# Side-chain swaps in a nanobody against a Bacillales adhesin

The starting design was a 123-residue nanobody (VHH), modelled with all three CDR loops against an adhesin from Bacillales. Every structure and binding effect described here was computed, not measured.

Target, possibly a single domain of the adhesin: MKITEVAENKLLEMIKENGAQGIRFYFAGQGCCGPQLGVSLDSPETTDKVLMINKIQVAMDERVQDMTEAVVIDFTEGGLVLSGLPEQNC

Starting nanobody: QVQLQESGGGLVQAGGSLRLSCTTSGFDLRYFAGSWFRQAPGEEREFVGAISAYGGSTDYADSVKGRFTISRDNAKNTFYLQMNSLKTEDTAVYYCAASLFNIRRSESGVSYWGQGTQVTVSS

Predicted starting complex, target first:
């Protein structure tokens, strides 16, 4: 997983303003193409894999951590964007 | 703590209009993109439209483009869906969603979901 410098700066602002610790990749249920993930500002669960990407704390539910390996978080004029998720169309 | 609550659903005649509201709490709406999805009985949940966190950019499913308008009021912690020229095919449960990531047609990466509100369009 990579977070661009522009996205990191924006995430740090969001994390501070919401009183969060970081971002969390959570298990959103089982889809037809495998597990679905969501991304929130919630605190880590006890069984999460937690790591630092630059200055950002990133928590990952074990069921979705492999899906995040190629993820890139960037920031554009309209907001944060996420790319590099595994095959989404089934 | 986080809540998204849809309101404004109900029964309406074809050709009519309805405005849905999604009132949020427990997070700062200014940092989140908003989106609407809908699910008819026996169908998969489908994308309706989204509004960016910044700049007011919008995206709509082809089936609603030109009839539906998404807006937001960050001071009121609310997203809106204005539905005009309603058709019986628009009958569904409508869900609002908030996302850290901008303009998503898929449910992947959604942060928080509402509980849904029923919209029924009669002929």
């Amino acid at each position: 997983m990579k977070i661009t410098e522009v996205a990191e700066n924006k995430l740090l602002e969001m994390i501070k303003e919401n009183g969060a610790q970081g971002i969390r990749f959570y298990f959103a249920g089982q889809g037809c193409c495998g597990p679905q993930l969501g991304v929130s500002l919630d605190s880590p669960e006890t069984t999460d894999k937690v790591l630092m990407i630059n200055k950002i704390q990133v928590a990952m539910d074990e069921r979705v951590q492999d899906m995040t390996e190629a993820v890139v978080i960037d920031f554009t004029e309209g907001g944060l964007v996420l790319s590099g998720l595994p095959e989404q169309n089934c | 703590q986080v809540q998204l609550q849809e309101s404004g659903g109900g029964l309406v005649q074809a050709g009519g209009s309805l405005r849905l509201s999604c009132t949020t709490s427990g997070f700062d709406l200014r940092y989140f993109a908003g989106s609407w999805f809908r699910q008819a009985p026996g169908e998969e949940r489908e994308f309706v439209g989204a509004i960016s966190a910044y700049g007011g950019s919008t995206d709509y499913a082809d089936s609603v483009k030109g009839r539906f308008t998404i807006s937001r009021d960050n001071a009121k912690n609310t997203f809106y869906l204005q539905m005009n020229s309603l058709k019986t095919e628009d009958t569904a449960v409508y869900y609002c969603a908030a996302s850290l990531f901008n303009i998503r047609r898929s449910e992947s990466g959604v942060s928080y979901w509402g509980q849904g509100t029923q919209v029924t369009v009669s002929s």

Residues are numbered sequentially along each chain, not by an antibody scheme. CDR1 lay against the target helix bearing E13, M14 and E17, and CDR2 met the target loop around G78. CDR3 set L100 and F101 on largely hydrophobic strands, while its residues 109 to 112 hydrogen-bonded to the target backbone. Each design was compared with the reference, meaning the best design up to that point.

## 1. V110->Q/Y112->F

Relative to the starting design, V110->Q/Y112->F made the nanobody a far poorer predicted binder. The V110 backbone had bonded to target Y26 and V39, and Y112 to the backbone of target L41. Phenylalanine lacks the hydroxyl for that last bond, but no reliable pose emerged, and either swap could have been responsible.

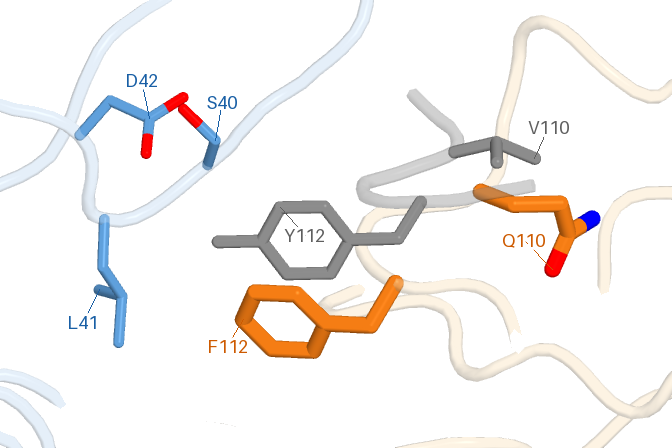
V110->Q/Y112->F is shown near target S40, L41 and D42, with old side chains gray, new ones orange and target residues blue. Here and below, any dashes link polar atoms that lie close in one sampled model; the description keeps to bonds found in a majority of the models.

## 2. Y54->W/S111->I

For Y54->W/S111->I, the prediction was much weaker binding. Y54 had rested on target K10, F75, G78 and G79, while S111 bonded to the backbone of target V39. The variant could not be placed with confidence, perhaps because of the added bulk or the missing serine hydroxyl.

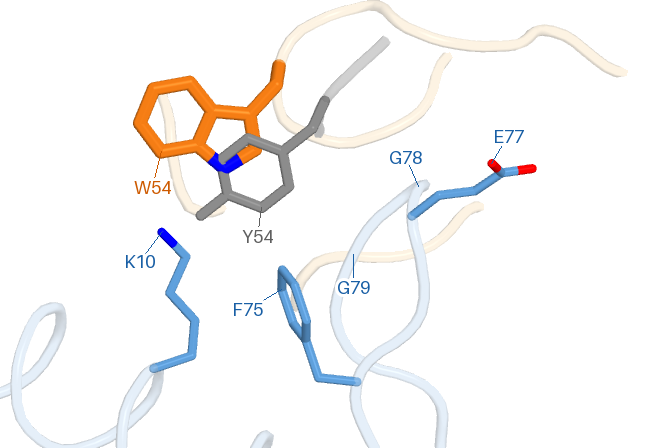
Y54->W is laid onto the earlier pose beside target K10, F75 and G78.

## 3. Y31->F/V110->A

Y31->F/V110->A sharply weakened predicted binding. F31 still touched target M14 and E17 but, without a hydroxyl, lost the hydrogen bond to E13. Backbone bonds from binder position 110 to target V39 and from Y54 to target G78 also disappeared. Even conservative swaps can disturb several contacts.

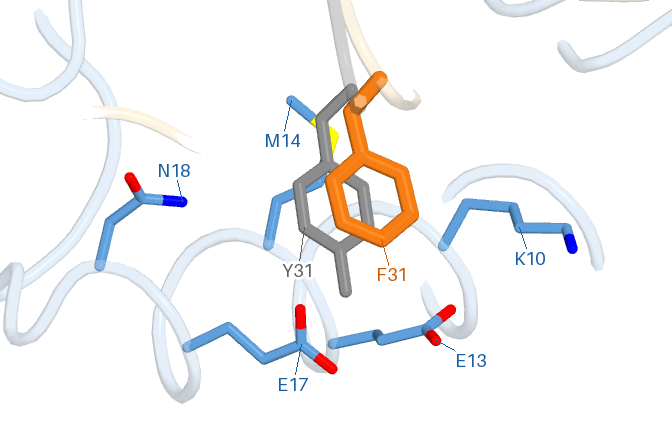
Y31->F is shown with target E13, M14 and E17.

## 4. E107->Q/S108->L

E107->Q/S108->L made the nanobody a better predicted binder and became the reference. S108 had hydrogen-bonded to target Q36 and Q88; leucine instead lay against both and reached L85. Position 107 lost its negative charge and still only grazed the target. Added nonpolar contact may have helped, though neither swap was tested alone.

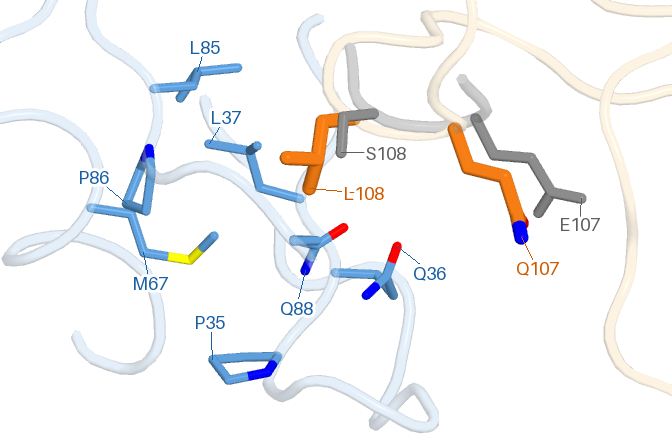
E107->Q/S108->L is shown with target Q36, L37, L85 and Q88.

## 5. S106->I/S111->N

With S106->I/S111->N, computed binding fell far below the reference. I106 found no lasting contact. N111 kept a bond to target V39 but lost serine's contacts with target Y26 and S40. The pose shifted: binder R30 gained a salt bridge to target E17, and Y31 moved its hydrogen bond from target E13 to E17. New contacts need not mean a better design.

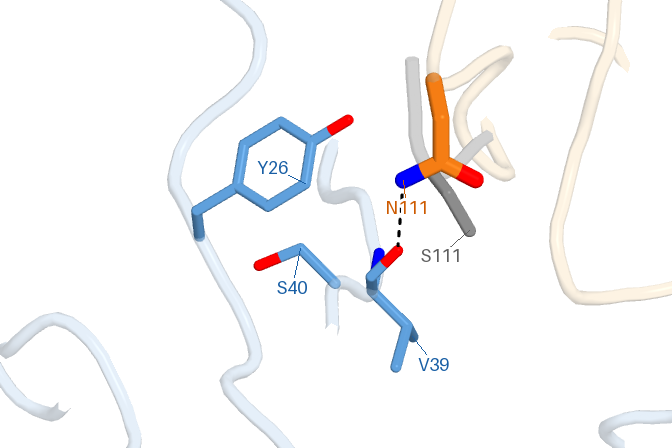
S111->N is shown with target Y26, V39 and S40.

## 6. A53->S/F101->Y

A53->S/F101->Y greatly weakened predicted binding and left no dependable pose. A53 had merely brushed target G78, whereas F101 had nestled among target V39, I73, L80, V81 and L82. Burying a hydroxyl among those nonpolar side chains is a plausible cost, though the serine may have contributed.

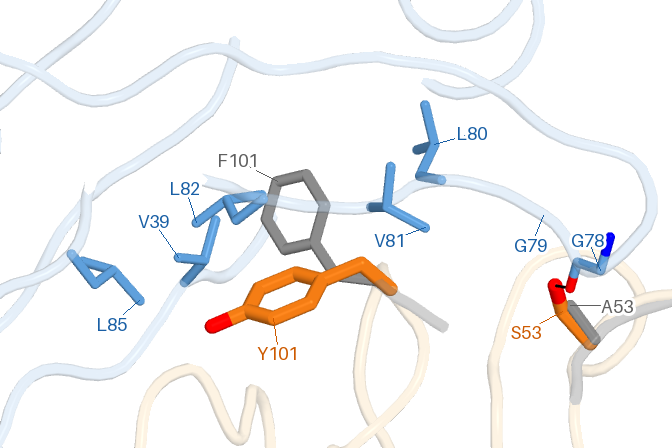
A53->S/F101->Y is shown with target V39, G78, L80 and L82.

## 7. L100->N

L100->N alone made the nanobody a far poorer predicted binder, with no trustworthy pose. Leucine had covered target V39, S40 and L41. Asparagine is similar in size but polar, suggesting that this patch needed a hydrophobic partner.

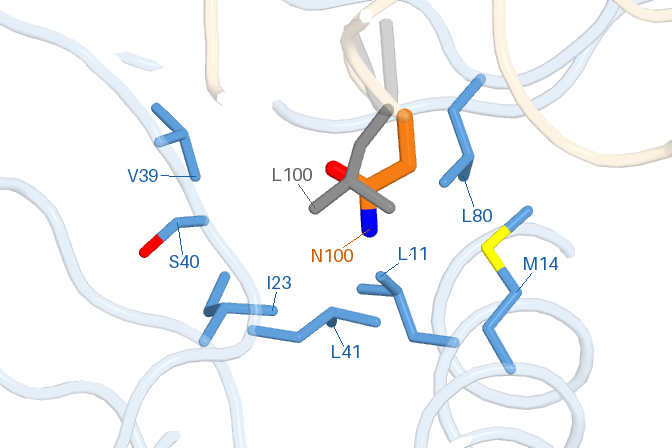
L100->N is laid onto the earlier pose beside target M14, V39, S40 and L41.

## 8. N102->D/L108->V

For N102->D/L108->V, predicted binding was about unchanged, so the reference stayed. D102 kept its backbone bond with target L80 but lost contact with G78. V108 touched target L37 in place of Q36, L85 and Q88. Elsewhere, binder Y112 gained a bond to target D42 and binder R104 lost one to L82, so gains and losses may have cancelled.

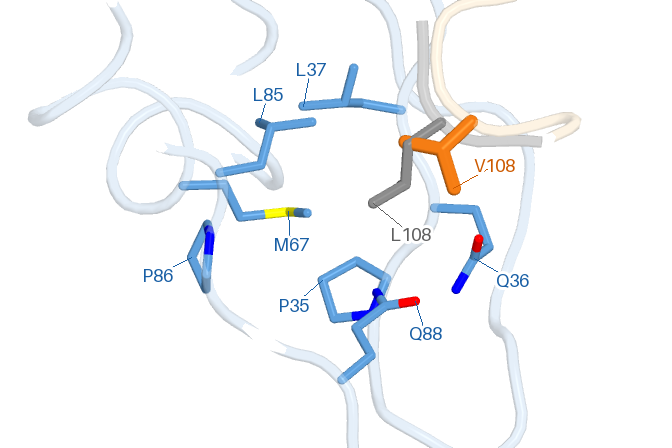
L108->V is shown with target Q36, L37, L85 and Q88.

## 9. S111->R

S111->R severely weakened predicted binding. Serine had sat against target S40 while bonding to Y26 and V39. The variant had no convincing pose, possibly because arginine was too long for a site so near the target backbone.

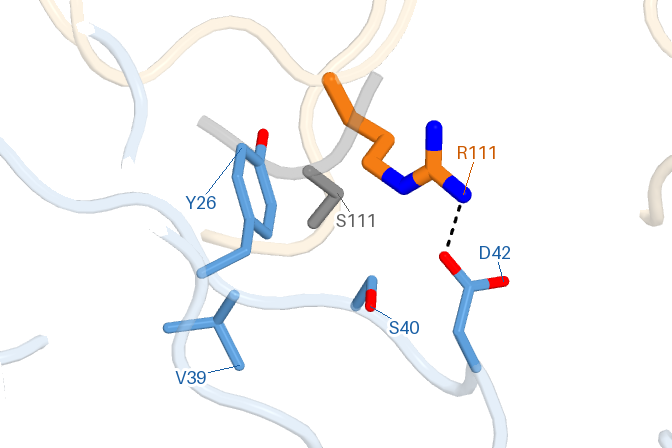
S111->R is shown with target Y26, V39, S40 and D42.

## 10. N102->I/G109->W

N102->I/G109->W made the nanobody a much poorer predicted binder. I102 touched target G78, G79 and V81 but gave up the hydrogen bond to G78. W109 spread over target L37, V39, L82 and L85 but lost glycine's backbone bond with L37. Extra hydrophobic contact apparently did not repay these losses.

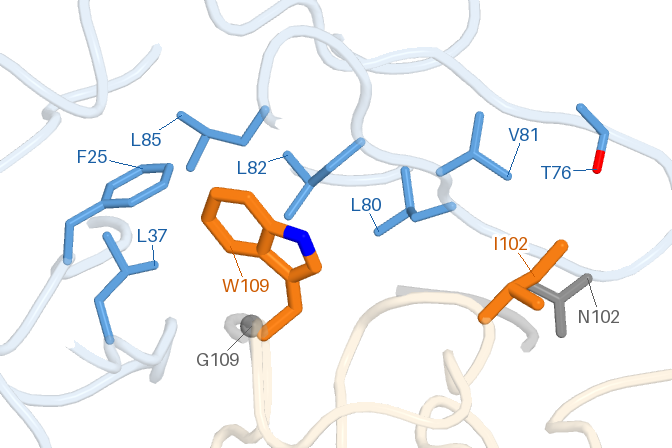
N102->I/G109->W is shown with target L37, V81, L82 and L85.

## 11. R104->F

For R104->F, the prediction was weaker binding. Arginine had hydrogen-bonded to the backbone of target L82, which a phenyl ring cannot do, and F104 found no stable contact. Binder N102 also stopped resting on target G78.

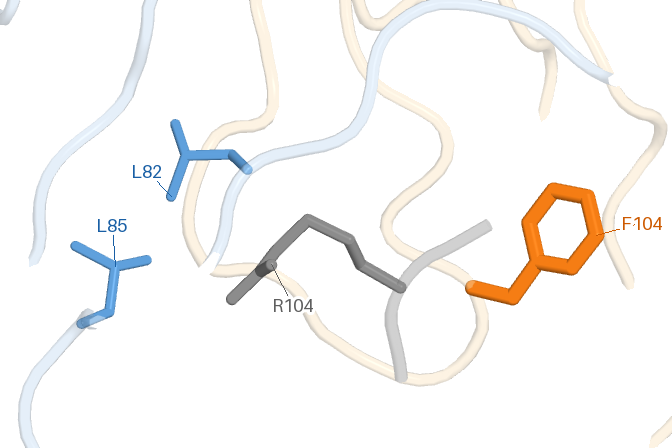
R104->F is shown with target L82 and L85.

## 12. Y54->E/G109->L

Y54->E/G109->L greatly reduced predicted binding. E54 formed a salt bridge with target K10 but lost contact with F75 and G79, along with the backbone bond to G78. L109 kept its bond with target L37 and reached L82. Binder Y31 and R104 each lost a hydrogen bond, so the scattered losses seemingly outweighed the new charge pair.

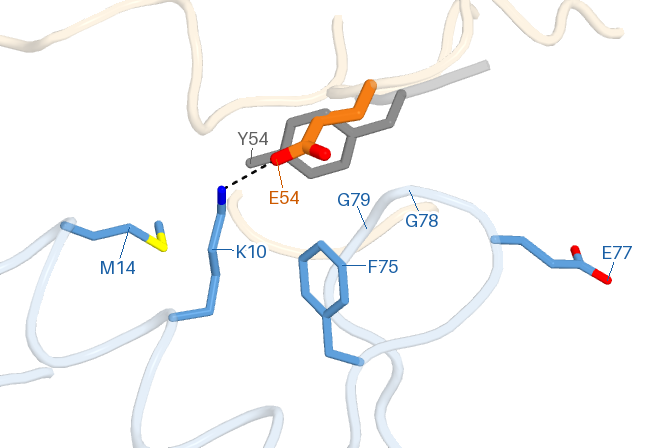
Y54->E is shown with target K10, F75, G78 and G79.

## 13. D28->K

D28->K made the nanobody a better predicted binder and was carried forward. Aspartate had held a negative charge near target E17. Lysine lay against target E17 and N18 and kept the backbone bond to N18. It formed no salt bridge, so relief of repulsion and added packing are the likely reasons.

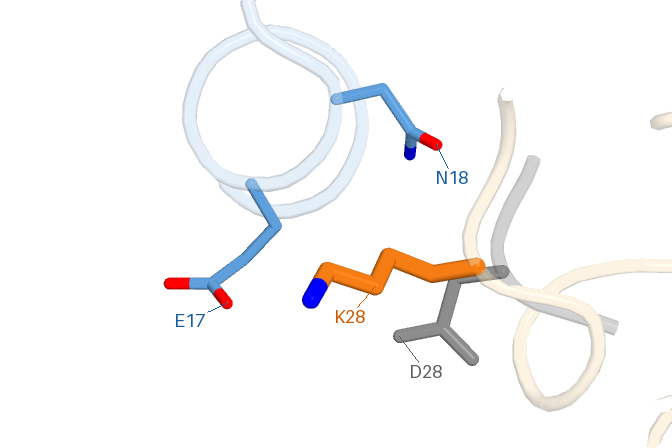
D28->K is shown with target E17 and N18.

## 14. I103->S/L108->Q

With I103->S/L108->Q, computed binding improved, giving a new reference. Q108 stayed against target Q36 and traded contacts with L85 and Q88 for a hydrogen bond to the L37 backbone, a natural partner for an amide. Position 103 had no persistent target contact before or after, so contacts cannot explain any part it played.

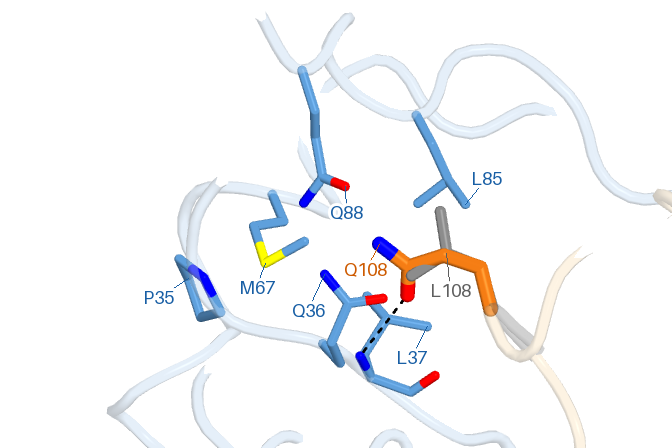
L108->Q is shown with target Q36, L37, L85 and Q88.

## 15. L100->T

L100->T weakened predicted binding. Threonine still reached target M14 and L41 but no longer V39 or S40, and binder Y54 lost touch with target K10. As with asparagine, a more polar side chain seemed to cover this patch less well than leucine.

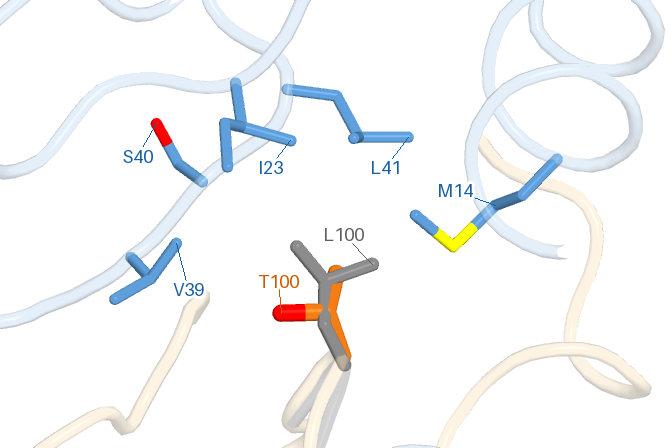
L100->T is shown with target M14, V39, S40 and L41.

## 16. K28->D/Q108->S

K28->D/Q108->S, which restored two starting residues, made the nanobody a far poorer predicted binder. D28 again faced the like charge of target E17, and S108 only skimmed target L37 and L85. Binder R30 also lost a salt bridge to target E13. Both reversals may have contributed.

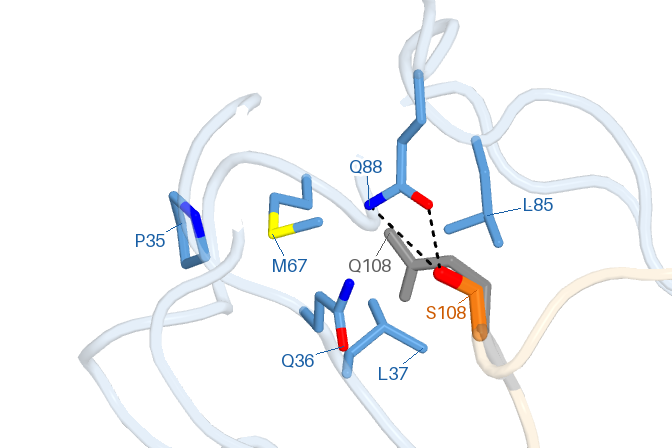
Q108->S is shown with target Q36, L37 and L85.

## 17. L100->W/V110->F

For L100->W/V110->F, the prediction was far weaker binding, without a credible pose. L100 had fitted against target M14, V39, S40 and L41, and the V110 backbone had paired with V39. Two large rings may have overcrowded this strand.

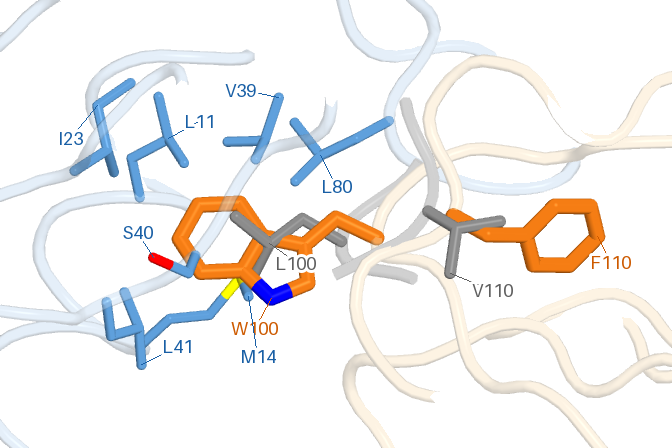
L100->W/V110->F is shown with target M14, V39, S40 and L41.

## The best design

Design 14 was the best overall, predicted to bind far better than the start and modelled with a confident interface. It carried D28->K/I103->S/E107->Q/S108->Q.

Final nanobody: QVQLQESGGGLVQAGGSLRLSCTTSGFKLRYFAGSWFRQAPGEEREFVGAISAYGGSTDYADSVKGRFTISRDNAKNTFYLQMNSLKTEDTAVYYCAASLFNSRRSQQGVSYWGQGTQVTVSS

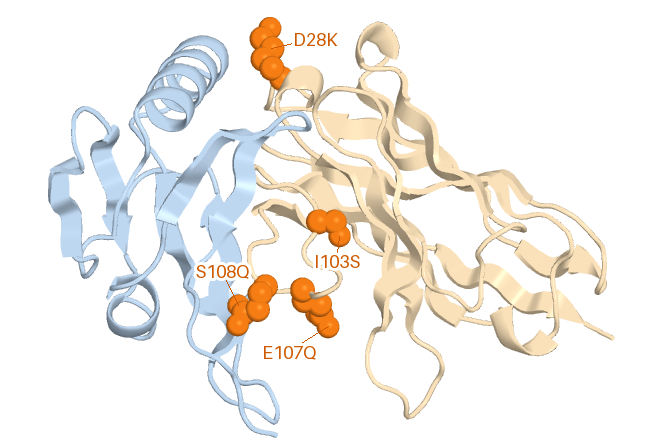
The final complex is shown with the target pale blue, the binder pale orange and side chains that differ from the start as orange spheres.

## What this target wants

The predictions favored a hydrophobic CDR3 center, with binder L100 and F101 on the target strands. Around it, they favored keeping N102, R104 and G109 through Y112, which bonded to the target backbone, with a small serine at 111. Tyrosines at binder positions 31 and 54 combined packing with hydrogen bonds, though both were changed only in paired swaps.

The predicted gains came around that center. Lysine beat aspartate at binder position 28, opposite target E17, and glutamine at 108 could reach the target L37 backbone. The effects of binder S103, Q107 and Q108 were never isolated.

The predictions argued against an acid near target E17, polar residues at binder position 100, larger side chains at 111, and designs that traded bonds to the target backbone for hydrophobic bulk.